# Tuning a minibinder against a pyridoxamine 5'-phosphate oxidase domain protein

The target is a pyridoxamine 5'-phosphate oxidase N-terminal domain-containing protein from Actinomycetes.

Target sequence: MTTWQQFAAEAPELAEGVRARLAATEHHVLATLRKDGSPRVSGTEAAFHGLDLTIGSMPGAVKARDLQRDPRFALHANPGAPSSMADGDAKVSGRAVEVEGEGKEGYRDPGQPPGDFHLFRLLLDDAVLTSVENDRLVVRMWRPGEGVRRVERT

Starting minibinder, 63 residues: MTLEEILEMLEEIAKAYGVNEGKYGIDLEAIAEEFYELLKKYGFSDISAVYEAEDILEYLLEQ

Computed backbone of the complex, before any changes:
């Protein structure tokens, strides 16, 4: 489990591909765990703040309460239209660490009402980028300390 | 208004529709629309207002 910065240092080309997919839109699909362990999916904003990948929500959001109870997450970049597969399809998983106190004021969106909100920094266990290159399906996978593994299919 | 005060207003809306008061047939679409409009009034983008409204309503229904 590593920071985004460590991921980018270990696998710079893969991290740039994943970053590009996460930056292509503001909203993505987040998977969290309910109290009974069953899966939940939510639409969420995800953003890069400095060298961190973060998600945030208003107080009372169910995805934030899921993460406070069990920090495990998966985040899938918005896949877009089928014609965008040449640019890639990205996902990451890991654990979300809540940022509390004054440390999160710099992360407040422009125009956001004052008062408390939830902010999570995402720590990564793995990253996957899937793309079509020369009519072949290419899957690039990374885990901390294991480098990038690459699988091709026709 | 603060995010906490906005949340309190959303909770009051849900309560007025009968959420967590033993009622059946609660009009979930009406609640979601009121949540969305209130969040938009206080500066949320269209998409963020939809997602926050859905998350908060889902939480209240699980109470």

The site includes two target loops, M58 to A61 and G111 to D116, a helical stretch bearing V62, K63 and R65, and the polar residues H27, R34, R40 and E45. The binder meets it mainly with helices 1 and 3.

All structures and outcomes here come from a structure prediction model, not from measurement. Each variant is built from, and compared with, the best design so far, called the reference.

## 1. I56L, E58T and E62D

What would you expect if I56L, E58T and E62D were applied together?

Prediction: Expect weaker binding, likely. In the reference's helix 3, I56 rests on target M58, while E58 and E62 form salt bridges with target R34 and R40. The variant cannot be placed reliably, and no single mutation can be blamed. The reference stays.

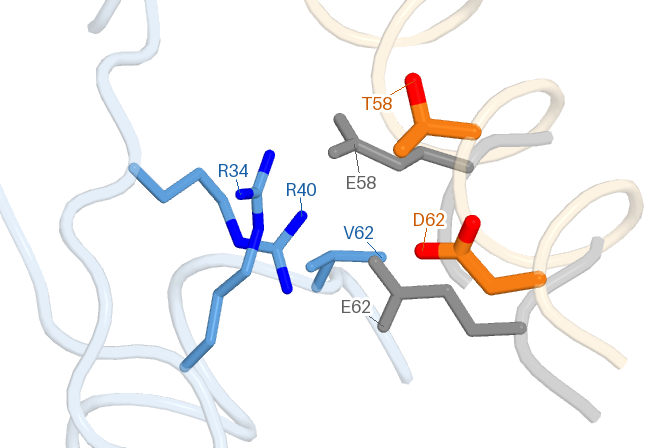
E58T and E62D near target R34, R40 and V62, with old side chains gray, new ones orange and target residues blue. These views use one predicted model apiece and draw its polar contacts as dashes; the description keeps to bonds found in a majority of the models.

## 2. L3S

Does L3S strengthen or weaken the complex?

Prediction: It strengthens the modelled complex. In helix 1, L3 touches target P59, Q112 and P113. Serine lies against target M58 and P59, keeps the backbone hydrogen bond with P114 and adds a bond to the D116 backbone. A small polar side chain may suit this loop's exposed backbone better. L3S is carried forward.

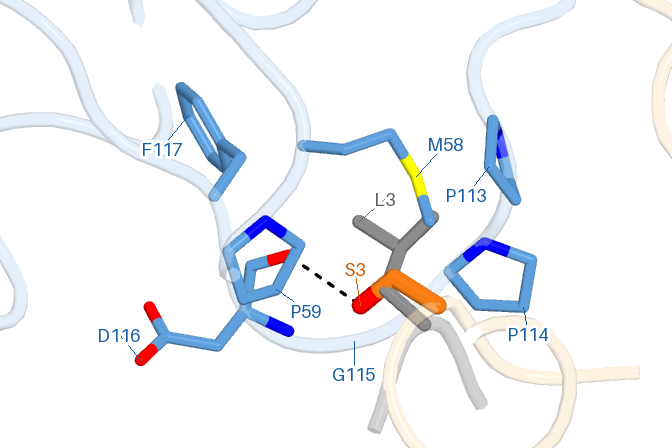
L3S among target M58, P59 and P113 to F117.

## 3. D55S

Does D55S leave binding intact?

Prediction: Yes, and predicted binding improves greatly. In helix 3, D55 forms a salt bridge with target K63 and hydrogen bonds with the V62 and K63 backbone. Serine keeps those hydrogen bonds and adds another to the V62 backbone, while binder E52 takes over the salt bridge. A compact hydroxyl probably fits this backbone better than a carboxylate. D55S joins the reference.

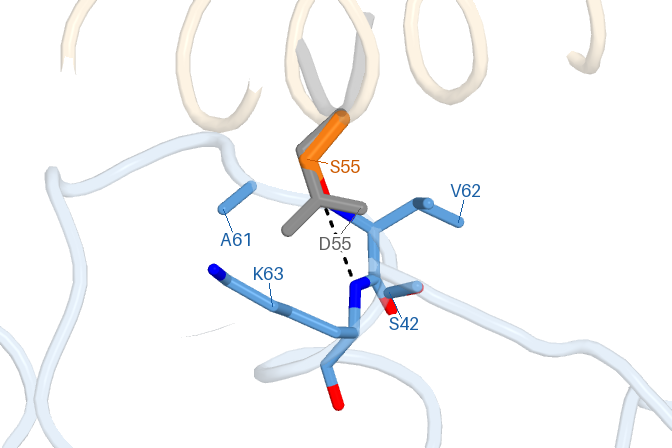
D55S beside target S42, A61, V62 and K63.

## 4. M1Y, E4M and E58I

Would M1Y, E4M and E58I hurt how this binder sticks?

Prediction: Yes, they are predicted to hurt badly. Binder position 1 only grazes the target either way. E4M trades contacts with target G115 and D116, including a hydrogen bond, for contact with P59. E58I loses its salt bridges to target R34 and R40, and binder E62 also loses R34. These polar losses may add up, but their shares are unknown. The variant is dropped.

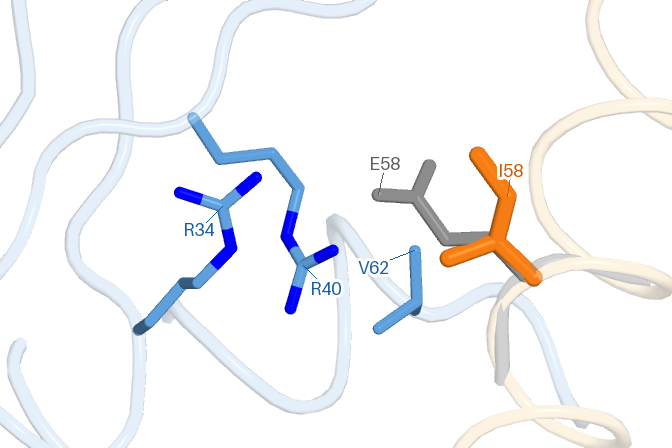
E58I near target R34, R40 and V62.

## 5. Y51N

How would you characterise the impact of Y51N on the bound state?

Prediction: Its computed stability is about the same. In helix 3, Y51 leans on target H27 and G43. Asparagine keeps the G43 contact and hydrogen bonds to H27, while binder S48 loses its own bond to H27, so gain and loss may cancel. The reference keeps tyrosine.

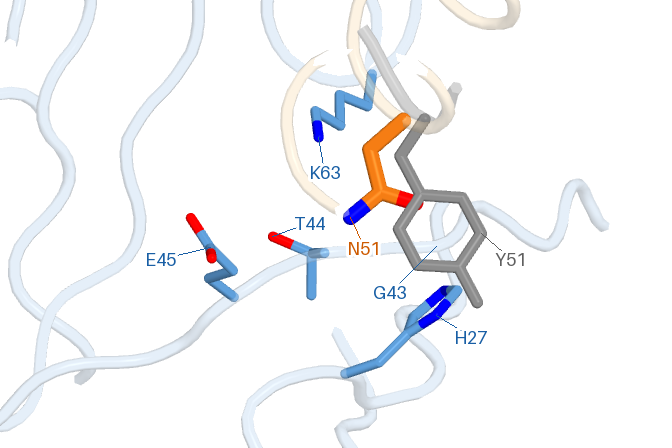
Y51N with target H27, G43, T44, E45 and K63.

## 6. Y51F

Does Y51F sacrifice binding strength?

Prediction: Yes, predicted strength falls. Phenylalanine touches target H27 and G43 just as tyrosine does, so the contacts do not explain the drop. Since asparagine is tolerated, a polar group may matter here. The mutation is set aside.

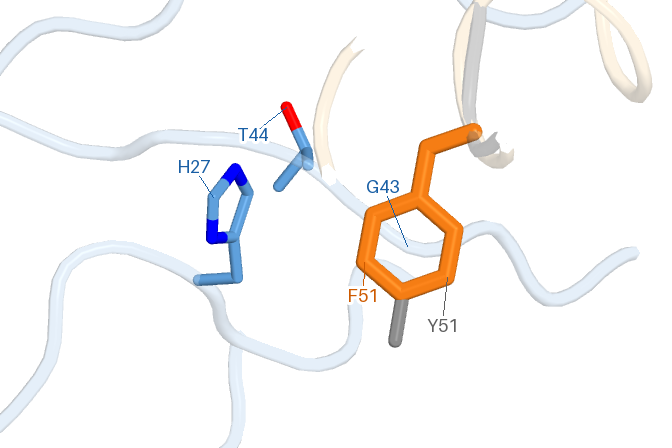
Y51F beside target H27, G43 and T44.

## 7. Y51N, Y59N and L60M

What would you expect from combining Y51N, Y59N and L60M?

Prediction: Expect stronger binding, probably. Binder N51 again bonds to target H27. Further along helix 3, Y59 rests on target V62 and R65, whereas N59 keeps the V62 contact and hydrogen bonds to R65 and the G60 backbone. Binder position 60 has no stable contact either way. With Y51N neutral alone, the bonds from N59 are a plausible cause, though Y59N is not tested separately. All three mutations are carried forward.

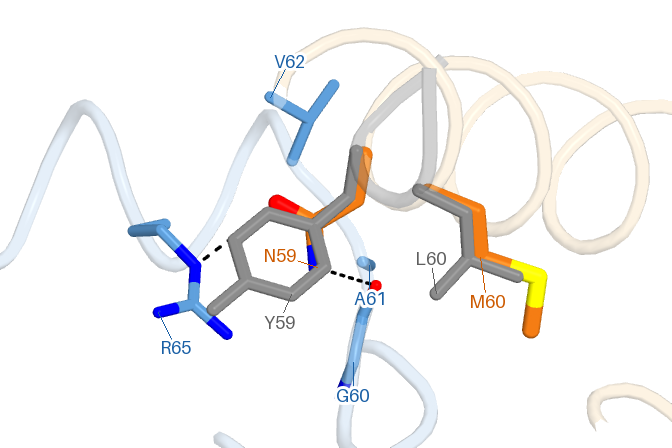
Y59N and L60M with target G60, A61, V62 and R65.

## 8. A16S

Does A16S strengthen or weaken the complex?

Prediction: It is expected to do neither. This helix 1 position makes no lasting target contact as alanine or serine, so the hydroxyl presumably finds no partner there. The reference stands.

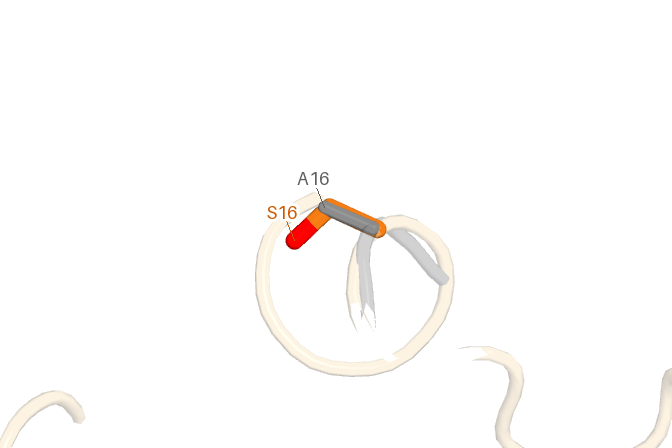
A16S, with no target residue close enough to draw.

## 9. I56S

Does I56S leave binding intact?

Prediction: No, it severely impairs predicted binding. I56, in helix 3, sits against target M58, and the serine variant has no dependable bound arrangement. A small polar residue probably cannot replace that hydrophobic contact. Isoleucine stays.

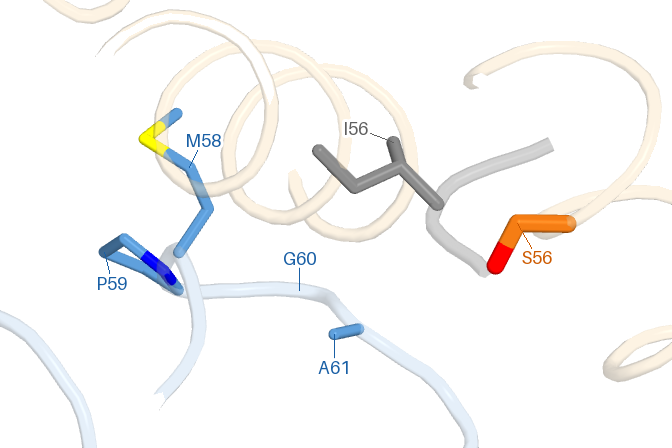
I56S laid onto the reference's pose, beside target M58 to A61.

## 10. L61I

Would L61I hurt how this binder sticks?

Prediction: No, likely no real effect. Although position 61 belongs to helix 3, neither of these similar side chains steadily touches the target. The mutation is not kept.

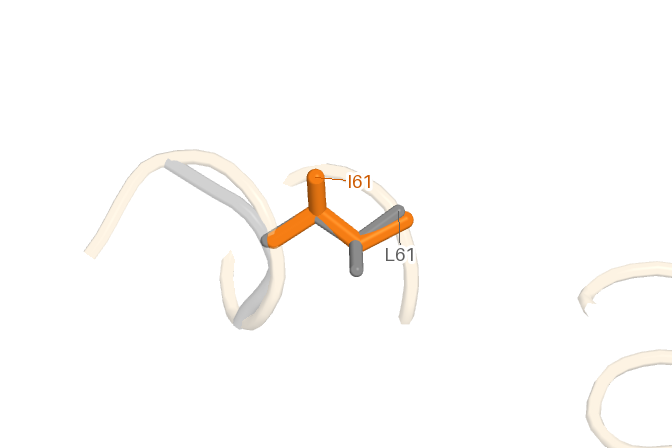
L61I, with no target residue near enough to show.

## 11. E29A, E33R and L38V

How do E29A, E33R and L38V affect the bound state?

Prediction: Its modelled stability is essentially unaltered. These helix 2 positions stay off the interface, which may be why even a charge reversal is tolerated. The reference is unchanged.

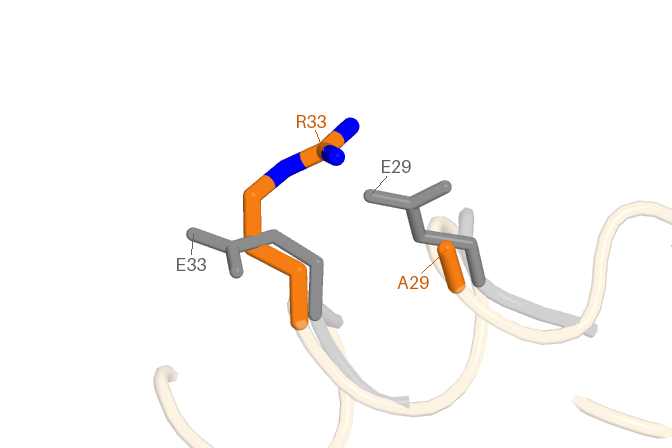
E29A and E33R, with no target residue in drawing range.

## 12. K23E

Does K23E sacrifice binding strength?

Prediction: No, predicted strength is preserved. This binder loop position has no regular partner on the target with either charge. The reference keeps lysine.

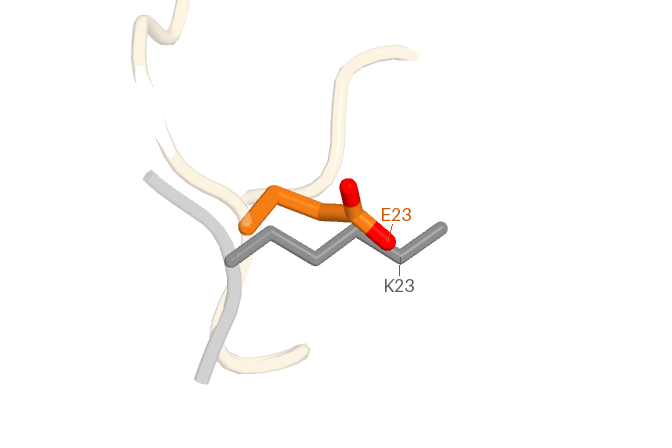
K23E, with no target residue close enough to appear.

## 13. G43Y

What would you expect if G43Y were applied to the binder?

Prediction: Expect much weaker binding. The binder's G43, in a loop, only brushes target G111, yet the variant cannot be positioned with confidence. Tyrosine may crowd the interface or distort the loop carrying binder F44, which touches target M58 and P113. Glycine stays.

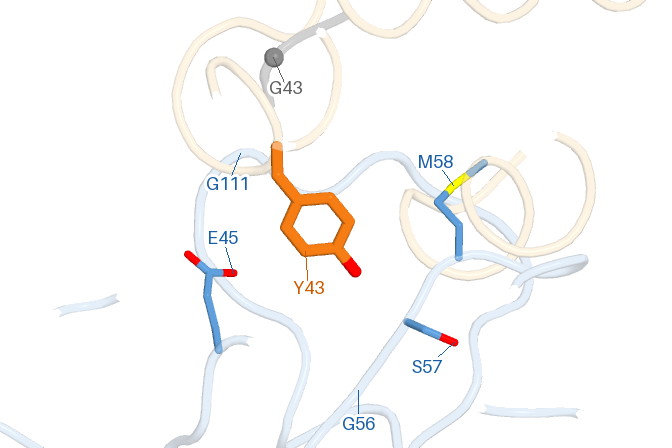
Binder G43Y laid onto the reference's pose, near target E45, G56, S57, M58 and G111.

## 14. S55V

Does S55V strengthen or weaken the complex?

Prediction: It greatly weakens the modelled complex. Valine retains contact with target A61 and the backbone-to-backbone bond with V62, but lacks serine's side-chain bonds to the V62 and K63 backbone. Together with D55S, this suggests that the position needs both small size and hydrogen bonding. Serine stays.

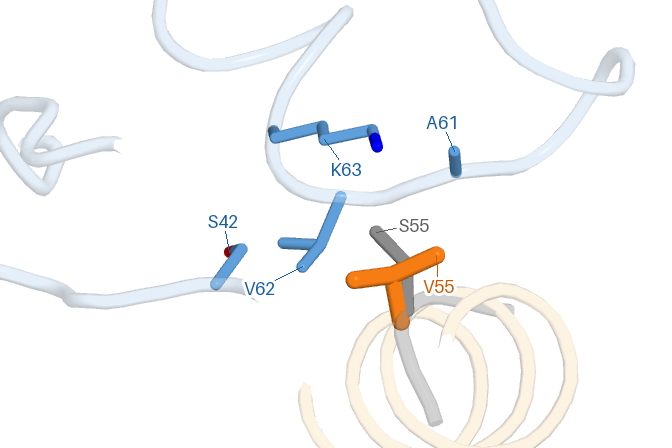
S55V beside target S42, A61, V62 and K63.

## 15. E58D

Does E58D leave binding intact?

Prediction: Yes, predicted binding is essentially untouched. The shorter aspartate still meets target V62 but loses the salt bridges to R34 and R40. These bridges therefore seem dispensable, at least while the negative charge remains, and their loss alone is unlikely to explain variant 4. The reference keeps glutamate.

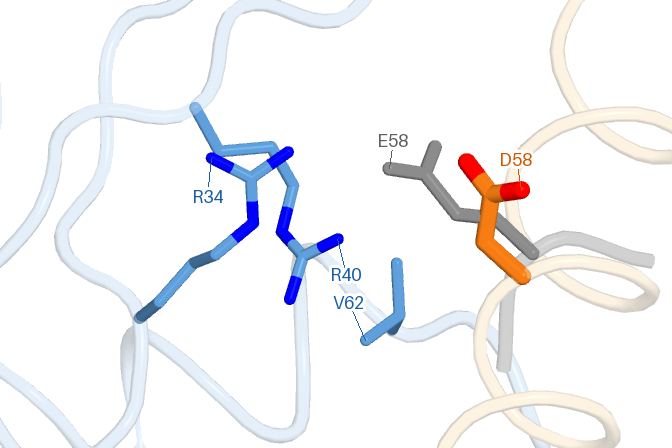
E58D near target R34, R40 and V62.

## 16. I6G

Would I6G hurt how this binder sticks?

Prediction: Yes, it is predicted to hurt a great deal. I6 nestles against target M58 and P113. Glycine holds neither, and binder S3 also loses M58. New contacts, from binder L39 to target M58 and binder E62 to target R65, apparently cannot compensate. Glycine may also loosen helix 1. The variant is dropped.

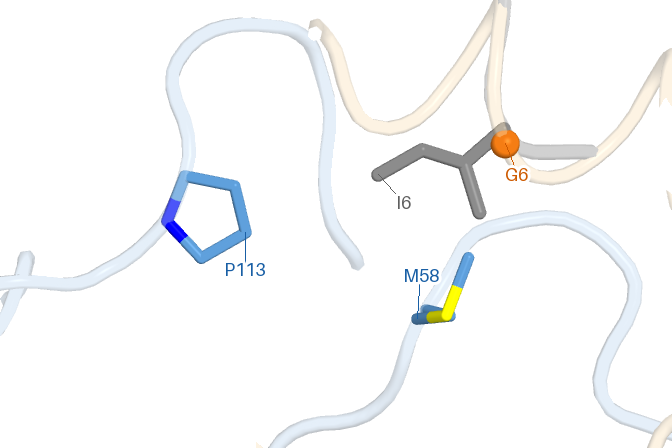
I6G beside target M58 and P113.

## What this target wants

The best design is variant 7, which carries L3S, Y51N, D55S, Y59N and L60M and is predicted to bind far better than the start.

Final sequence: MTSEEILEMLEEIAKAYGVNEGKYGIDLEAIAEEFYELLKKYGFSDISAVNEAESILENMLEQ

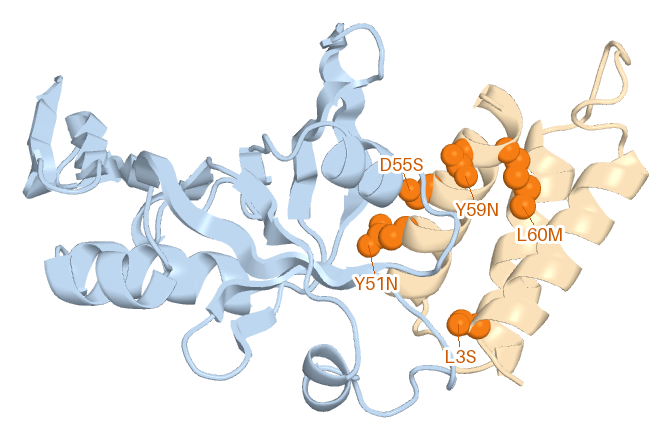
The final complex, with the target pale blue, the binder pale orange and side chains that differ from the start as orange spheres.

The predictions favor hydrophobic cover for target M58, supplied by binder I6, F44 and I56, with the first two also meeting target P113. Around this patch, they favor small polar side chains that bond to target backbone: serine at 55 above all, serine at 3, and possibly asparagine at 59.

Binder position 51 accepts tyrosine or asparagine beside target H27. Binder E52 pairs with target K63, and binder E58 and E62 with target R34 and R40, although aspartate serves about as well at 58. Mutations confined to positions away from the interface change little.

The predictions argue against stripping the hydrophobic side chain from binder position 6 or 56, and against tyrosine at 43, phenylalanine at 51 or valine at 55. They also disfavor both combinations that remove the acid at 58, though the accompanying mutations may be responsible.